# Fitting an antibody to ribosomal protein uL24

A tyrosine sits on a loop of uL24, a protein of the large ribosomal subunit, here from the TACK group of archaea. Beside it lies a serine, and arginines and lysines are scattered around them. An antibody Fv meets this surface in the trials below. Every structure and every verdict on binding here comes from computation, not experiment.

Target sequence: MGRGDGSGQGRALSAHLSDELSSEYGIRSLRVRVGDVVKVMRGSYKGVEGRVLRVYPKEGRLAIEGLNRQNSRGESVPIKVHASKVMLIRLNLEDKLRREKLESLKSRASGTGEGETHG

Starting antibody: VH: QVQLQQSGAELMKPGASVKISCKSTGYSFTSLDMEWIKQRPGHGLEWIGEIIPRFGIINYNEKFKGKATFTADTSSNTAYMQLSSLTFEDSAVYYCAREMDYGDDETMAYWGQGTSVTVSS VL: DIVMTQSPSSLSASLGGRVTITCKASQDVGDFLGWYQHRPGKGPRLLIHYASQLLPGIPSRFSGGGSGRDYSFNISNLEPEDIATYYCLQRLDKGTFGGGTKLEIK

In silico complex, binder last:
Amino acid sequence: MGRGDGSGQGRALSAHLSDELSSEYGIRSLRVRVGDVVKVMRGSYKGVEGRVLRVYPKEGRLAIEGLNRQNSRGESVPIKVHASKVMLIRLNLEDKLRREKLESLKSRASGTGEGETHG
Amino acid sequence: QVQLQQSGAELMKPGASVKISCKSTGYSFTSLDMEWIKQRPGHGLEWIGEIIPRFGIINYNEKFKGKATFTADTSSNTAYMQLSSLTFEDSAVYYCAREMDYGDDETMAYWGQGTSVTVSS
Amino acid sequence: DIVMTQSPSSLSASLGGRVTITCKASQDVGDFLGWYQHRPGKGPRLLIHYASQLLPGIPSRFSGGGSGRDYSFNISNLEPEDIATYYCLQRLDKGTFGGGTKLEIK
């Protein structure tokens, strides 16, 4: 089983949260989901923001809306970006279980026990 | 199958400017994304920067900001690098290179033959 | 800035032999590291990407390994065509080549 900076084998692919999200939920990283919005922080595409269209856990990579190129056959393929190069800036909260987990984390960070959903 | 053909050698005087071309041809040509590399005798390879025209991206190694300028001309399938205010330290072989069309780690799979620039008084 | 320290700067080996080249990064580069061959009179050629993966058509006598900050490159069963200078390149952020290793075969 490979372990690295977000590549290799594993059940989940995580990325660092923005400072705003990290303060809100009291955590530094989170499993990436389709529909999350990320900002590319390193590499050739630094500064690009977009919605996650697909997660490739075995590769440690993400497909980001608007980041694609044509291959040698003229087909549009994603420019996959490694999760270690991106930062989560907005979370998809459509999944109830994810929402409940995040509310629990937020309550723990604030000490109120109050539930709250953030998009 | 991608081929990169660079312009010929240049003999230049200090203070001048030079523009190196890199023409992209081949089966899979669909963009003018280009990396630029310097090889000065005795100093190995240095990454100068890259241009990604589709996204309006130009990334420079900080060392070469103000020295190098990248452009691309889609009508001629040619990328350009201009070096300004030439000094003796700009004497080198300059390469253009491209990432793999379907690669996933931004490595440089296709290389031009190199363009020698000699700066002398 | 990410600095790549490549060792040794030069080496000499016999045909059929084996050599090892190393690169140490100033910070974790997450396997975003390639190995390049630059033969005299030719343009550089990518041999290995993502630290350990050979490109199609590259002989298996070339290999790469390591992770984090410490990476290695090996050539076994040396052939005359392997006379070249070898470079590592990190691509986690922008790009930094190692200083290069000039290989001669005696």

Numbering is sequential along each chain. Antibody residues are marked heavy-chain or light-chain, and unmarked residues belong to the target. Each trial modifies the running best, initially the starting antibody, and is compared with it.

## Trial 1: light-chain Gly30Phe

Light-chain Gly30, in CDR-L1, has no consistent contact with the target. Replacing it with phenylalanine is predicted to be deleterious, and the change is dropped. The variant cannot be placed reliably, so contacts offer no explanation.

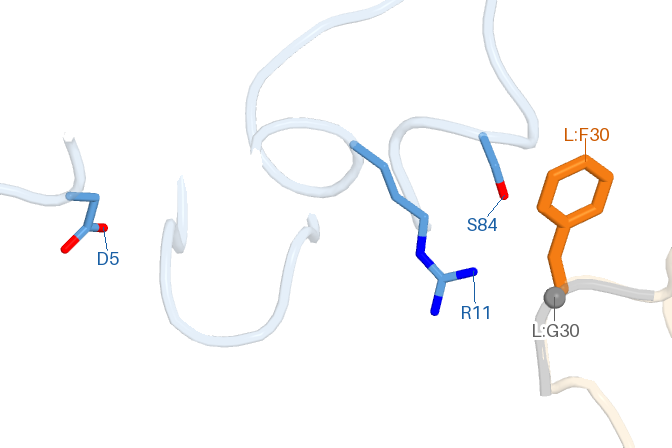
Light-chain Gly30Phe is shown with the old residue in gray, the new in orange, and target Asp5, Arg11 and Ser84 in blue. These views use one predicted model apiece and draw its polar contacts as dashes; the text counts only contacts that most of the models share.

## Trial 2: heavy-chain Ile52Ser and Tyr102Gln, light-chain Leu92Gln

Heavy-chain Ile52 (CDR-H2) rests against Ser44 and Tyr45, and heavy-chain Tyr102 (CDR-H3) grazes Arg69. Light-chain Leu92 (CDR-L3) lies against Arg42 and Lys85 and shares a backbone hydrogen bond with Gly43.

Predicted affinity falls sharply, and the starting antibody stays. No dependable pose emerges. Losing nonpolar cover for Tyr45 is a plausible cause, but no change is isolated.

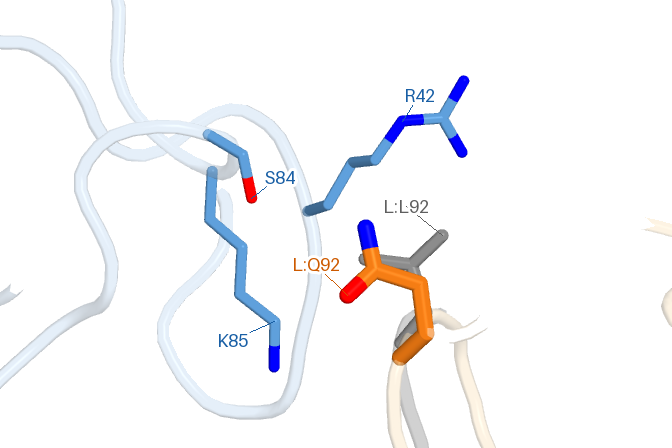
Light-chain Leu92Gln appears with Arg42, Ser84 and Lys85.

## Trial 3: heavy-chain Ser28Asp and Phe55Tyr, light-chain Phe32Leu

Heavy-chain Ser28 (CDR-H1) brushes Ser72. Heavy-chain Phe55 (CDR-H2) sits against Tyr45, Leu67 and Ile79, while light-chain Phe32 (CDR-L1) meets His82 and Lys85.

The set is predicted to be strongly deleterious and is discarded. Its pose is uncertain. An added hydroxyl may suit the nonpolar patch poorly, or leucine may cover less than the ring it replaces.

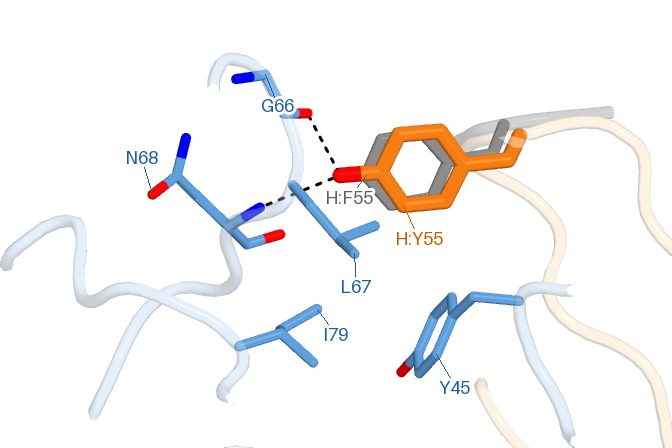
Heavy-chain Phe55Tyr appears with Tyr45, Leu67, Ile79 and neighboring residues.

## Trial 4: heavy-chain Ser28Gly, Asp101Thr and Gly103Asp

Heavy-chain Ser28 only brushes Ser72. In CDR-H3, heavy-chain Asp101 hydrogen-bonds to Arg69 through its backbone, and heavy-chain Gly103 skims the same arginine.

Predicted affinity rises, making this the running best. Heavy-chain Thr101 keeps the backbone bond, heavy-chain Gly28 grazes Asn71 and Ser72, and heavy-chain Asp103 lightly touches Arg61 and Arg69. Heavy-chain Glu106 gains contact with Gly43. Moving a negative charge to a spot near both arginines may help, though the credit is shared.

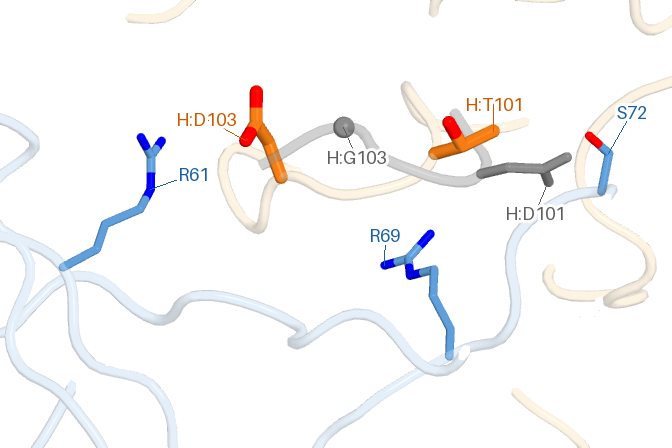
Heavy-chain Gly103Asp and Asp101Thr appear with Arg61, Arg69 and Ser72.

## Trial 5: heavy-chain Asp33Pro

Heavy-chain Asp33, in CDR-H1, makes glancing contact with Tyr45. Proline here is predicted to be beneficial and joins the running best.

The proline itself only grazes Ser44 and Tyr45. However, heavy-chain Ser31 gains hydrogen bonds to Tyr45 and the Asn68 backbone, and heavy-chain Tyr27 reaches Asn71, while heavy-chain Arg54 loses a bond to Asn68. Proline restricts the backbone, so it may hold the loop in a shape that positions its neighbors well.

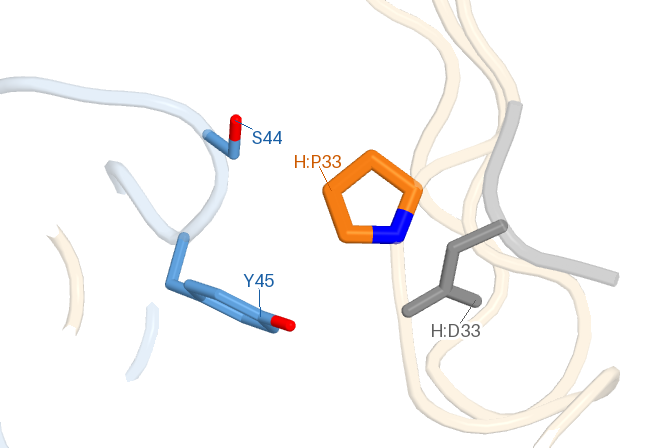
Heavy-chain Asp33Pro appears with Ser44 and Tyr45.

## Trial 6: heavy-chain Phe55Gln, light-chain Arg91Asn and Asp93Gln

Heavy-chain Phe55 covers Tyr45 and Leu67. In CDR-L3, light-chain Arg91 hydrogen-bonds to Ser44, and light-chain Asp93 forms a salt bridge with Arg42.

A large fall in predicted affinity rules out this set. The model finds no convincing pose. Neutral amides replace an aromatic ring and two charges, and any of these losses could matter.

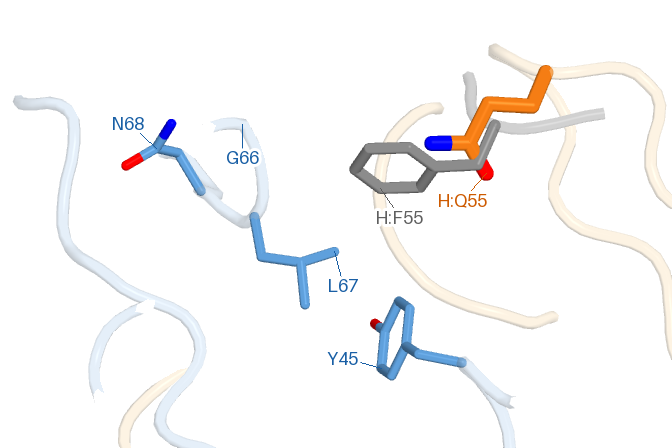
Heavy-chain Phe55Gln, laid onto the earlier design's pose, appears with Tyr45, Gly66, Leu67 and Asn68.

## Trial 7: heavy-chain Tyr102Pro, light-chain Arg91Lys and Leu92Phe

Heavy-chain Tyr102 grazes Arg69, light-chain Arg91 bonds to Ser44, and light-chain Leu92 leans on Arg42. The combination is predicted to be neutral and is not kept.

Light-chain Lys91 preserves the Ser44 bond and adds a backbone bond to Lys85. Light-chain Phe92 extends to Lys85 and bonds to the Gly43 backbone. Heavy-chain Pro102 settles against Arg69, but heavy-chain Thr101 loses its bond there. Lysine, another long hydrogen-bond donor, appears able to stand in for arginine.

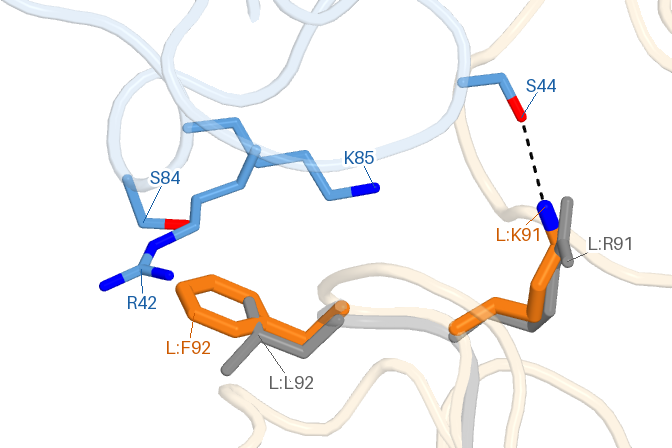
Light-chain Leu92Phe and Arg91Lys appear with Arg42, Ser44, Ser84 and Lys85.

## Trial 8: heavy-chain Ile57Leu and Asn59Pro, light-chain Arg91Ile

In CDR-H2, heavy-chain Ile57 touches Tyr45 and heavy-chain Asn59 hydrogen-bonds to the Ser44 backbone. Light-chain Arg91 also bonds to Ser44.

Predicted affinity falls steeply, leaving the running best unchanged. No trustworthy pose results. Neither proline nor isoleucine has a side chain that can hydrogen-bond, so Ser44 may be deprived of its partners.

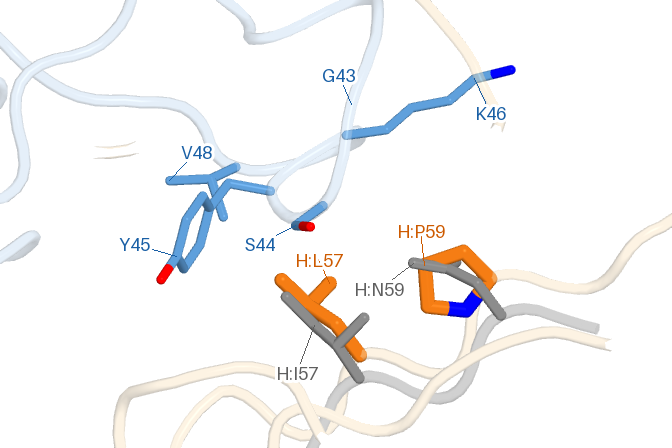
Heavy-chain Ile57Leu and Asn59Pro appear with Gly43, Ser44, Tyr45, Lys46 and Val48.

## Trial 9: heavy-chain Pro33Asn

Heavy-chain Pro33 lightly touches Ser44 and Tyr45. Asparagine in its place is predicted to be deleterious, so proline stays.

The asparagine gains a hydrogen bond to Ser44, heavy-chain Arg54 regains its Asn68 bond, and heavy-chain Phe55 reaches Ile79. Yet heavy-chain Ser31 loses the bonds that arrived with proline. Since aspartate and asparagine both trail proline, loop shape seems to matter more here than a polar contact.

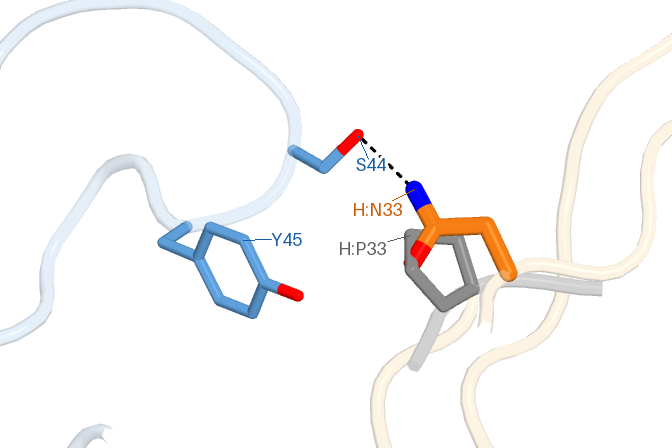
Heavy-chain Pro33Asn appears with Ser44 and Tyr45.

## Trial 10: heavy-chain Tyr27Ser

Heavy-chain Tyr27, in CDR-H1, lies against Asn71 and Ser72. With serine, predicted affinity holds about level, and the tyrosine is retained.

The serine hydrogen-bonds to the Gln70 backbone. Heavy-chain Arg54 gains a bond to Asn68, while heavy-chain Thr101 loses its bond to Arg69. This polar stretch of the target apparently accepts a small hydrogen-bonding group as readily as a ring.

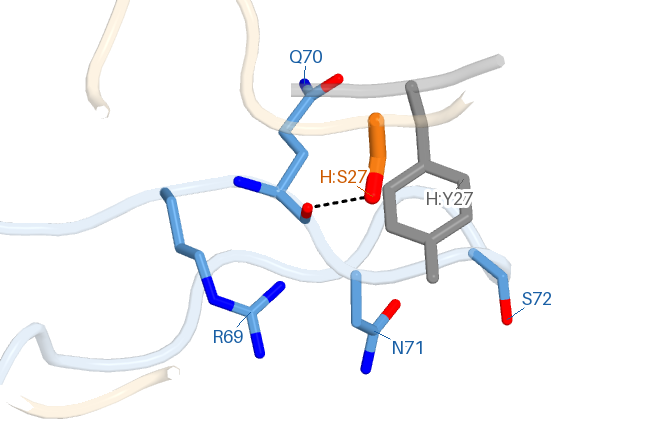
Heavy-chain Tyr27Ser appears with Arg69, Gln70, Asn71 and Ser72.

## Trial 11: heavy-chain Glu50Val, Thr101Glu and Asp104Lys

Heavy-chain Glu50 (CDR-H2) hydrogen-bonds to Ser44, and the backbone of heavy-chain Thr101 bonds to Arg69. Heavy-chain Asp104 (CDR-H3) forms salt bridges with Arg61 and Lys85 and contacts Lys80, Val81 and His82.

The changes are predicted to be deleterious and are set aside. Heavy-chain Val50 and Lys104 lose steady contact with the target, heavy-chain Glu101 merely skims Arg69, and heavy-chain Asn59 releases Ser44. Lost bonding to Ser44 and a lysine facing positive charges are both plausible causes.

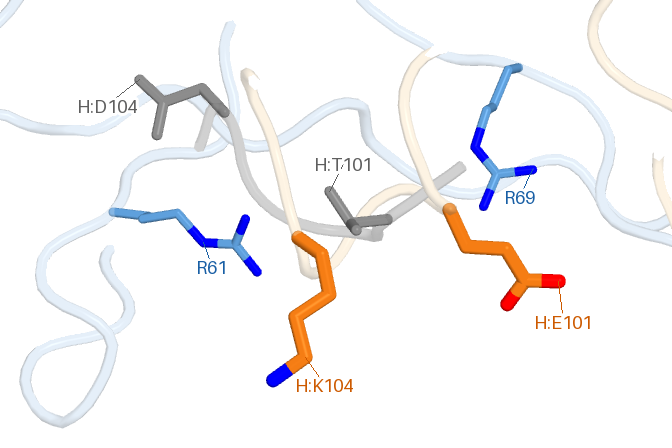
Heavy-chain Asp104Lys and Thr101Glu appear with Arg61 and Arg69, with the old binder laid onto the new pose.

## Trial 12: heavy-chain Leu32Ile, light-chain Phe32Lys and Tyr50Lys

Heavy-chain Leu32 (CDR-H1) rests against Arg69, and light-chain Phe32 against His82 and Lys85. Light-chain Tyr50 (CDR-L2) has no consistent contact in the running best.

Predicted affinity falls far, and none of the changes is kept. Heavy-chain Ile32 still meets Arg69, but both new lysines sit near Arg61, and light-chain Lys32 also approaches Lys85. Charge repulsion, compounded by lost aromatic contact, is the likely reason.

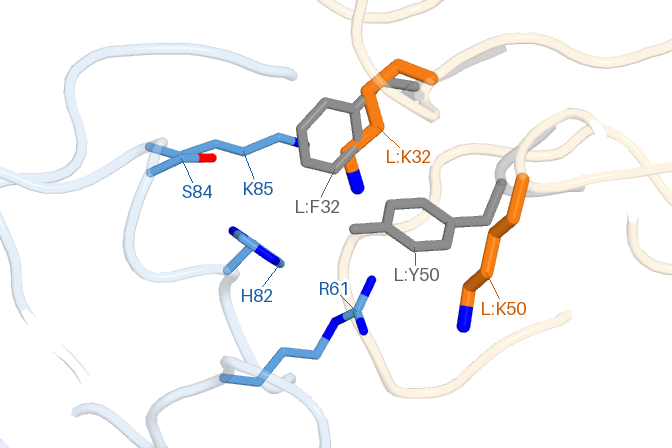
Light-chain Phe32Lys and Tyr50Lys appear with Arg61, His82, Ser84 and Lys85.

## Trial 13: heavy-chain Leu32Ile and Asp104Ser, light-chain Leu92Val

Heavy-chain Leu32 touches Arg69, heavy-chain Asp104 bridges Arg61 and Lys85, and light-chain Leu92 touches Arg42. This set is predicted to be neutral, so the running best stands.

Both nonpolar replacements keep their contacts, which further implicates the lysines in trial 12. Heavy-chain Ser104 only brushes Ile79 and Lys80. The aspartate's salt bridges therefore seem dispensable in this combination, perhaps because exposed ion pairs gain little over their interactions with water.

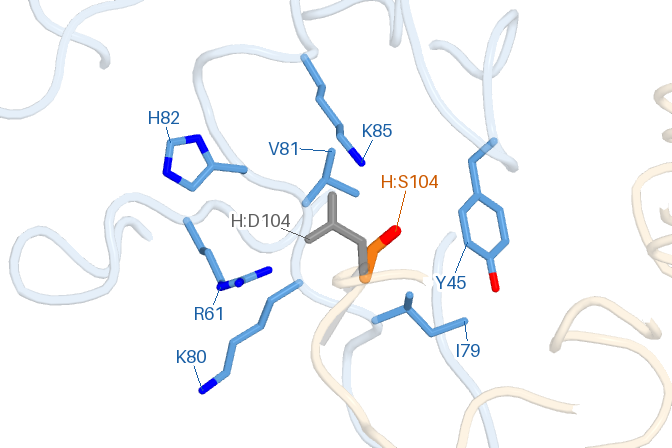
Heavy-chain Asp104Ser appears with nearby residues including Arg61, Ile79, Lys80 and Lys85.

## Trial 14: heavy-chain Phe29Asp and Ser31Ala, light-chain Leu92Trp

Heavy-chain Phe29 (CDR-H1) makes no lasting target contact. Heavy-chain Ser31 bonds to Tyr45 and Asn68 and touches Arg69, while light-chain Leu92 meets Arg42.

Together the changes are predicted to be beneficial, and they enter the running best. Heavy-chain Asp29 lies against Arg69 and hydrogen-bonds to the Gln70 backbone, as heavy-chain Tyr27 now does. Heavy-chain Ala31 gives up the Asn68 bond but keeps its backbone bond to Tyr45. Light-chain Trp92 spreads across Arg42, Ser84 and Lys85. An acid beside arginine and a broad ring over long side chains may outweigh the losses, which include the salt bridge from heavy-chain Asp104 to Lys85. Their separate contributions are unknown.

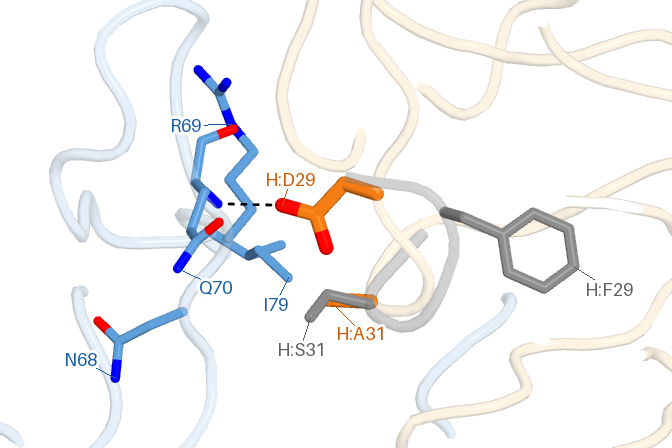
Heavy-chain Ser31Ala and Phe29Asp appear with Asn68, Arg69, Gln70 and Ile79.

## Trial 15: heavy-chain Ala31Gln, Ile57Phe and Asp105His

Heavy-chain Ala31 contacts Tyr45 and Arg69, heavy-chain Ile57 rests against Tyr45, and heavy-chain Asp105 (CDR-H3) grazes Arg61. Predicted affinity falls, and the set is rejected.

Heavy-chain Phe57 adds contact with Val48, and heavy-chain His105 skims Ser44 and Tyr45. However, heavy-chain Gln31 disengages and heavy-chain Asp29 leaves Arg69. Glutamine may be too large where serine and alanine fit, although the lost negative charge could also contribute.

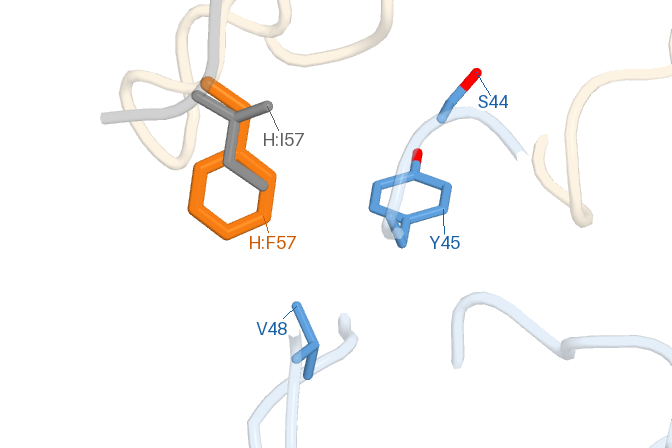
Heavy-chain Ile57Phe appears with Ser44, Tyr45 and Val48.

## The resulting design

The overall best comes from trial 14. It carries heavy-chain Ser28Gly, Phe29Asp, Ser31Ala, Asp33Pro, Asp101Thr and Gly103Asp, plus light-chain Leu92Trp. Its predicted binding is far better than that of the starting antibody, and its modelled interface is moderately confident.

Final antibody: VH: QVQLQQSGAELMKPGASVKISCKSTGYGDTALPMEWIKQRPGHGLEWIGEIIPRFGIINYNEKFKGKATFTADTSSNTAYMQLSSLTFEDSAVYYCAREMTYDDDETMAYWGQGTSVTVSS VL: DIVMTQSPSSLSASLGGRVTITCKASQDVGDFLGWYQHRPGKGPRLLIHYASQLLPGIPSRFSGGGSGRDYSFNISNLEPEDIATYYCLQRWDKGTFGGGTKLEIK

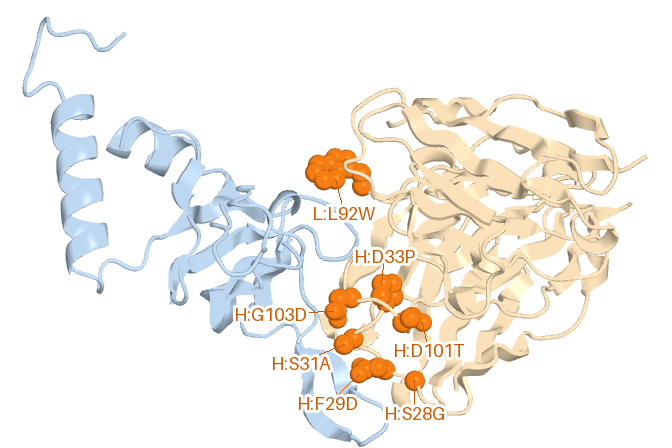
The whole final complex shows the target in pale blue, the antibody in pale orange, and side chains that differ from the start as orange spheres.

## What this target wants

The predictions favor hydrogen-bonding partners around Ser44: heavy-chain Glu50, Asn59 and Glu106, with arginine or lysine at light-chain position 91. Beside them, Tyr45 and Leu67 take nonpolar cover from heavy-chain Ile52, Phe55 and Ile57, as a group.

In CDR-H1, they favor heavy-chain Pro33 and a small residue at heavy-chain position 31. Acids at heavy-chain positions 29 and 103 suit Arg69, with the latter forming a salt bridge in the final model. Light-chain Phe32 covers His82 and Lys85, and light-chain Trp92 covers Arg42, Ser84 and Lys85. Heavy-chain positions 27 and 104 appear to tolerate serine.

The predictions disfavor new positive charges near Arg61 and Lys85, polar replacements in the cover over Tyr45, removal of Ser44's partners, and phenylalanine at light-chain position 30. Most of these preferences are inferred from grouped changes, with proline at heavy-chain position 33 the only gain isolated on its own.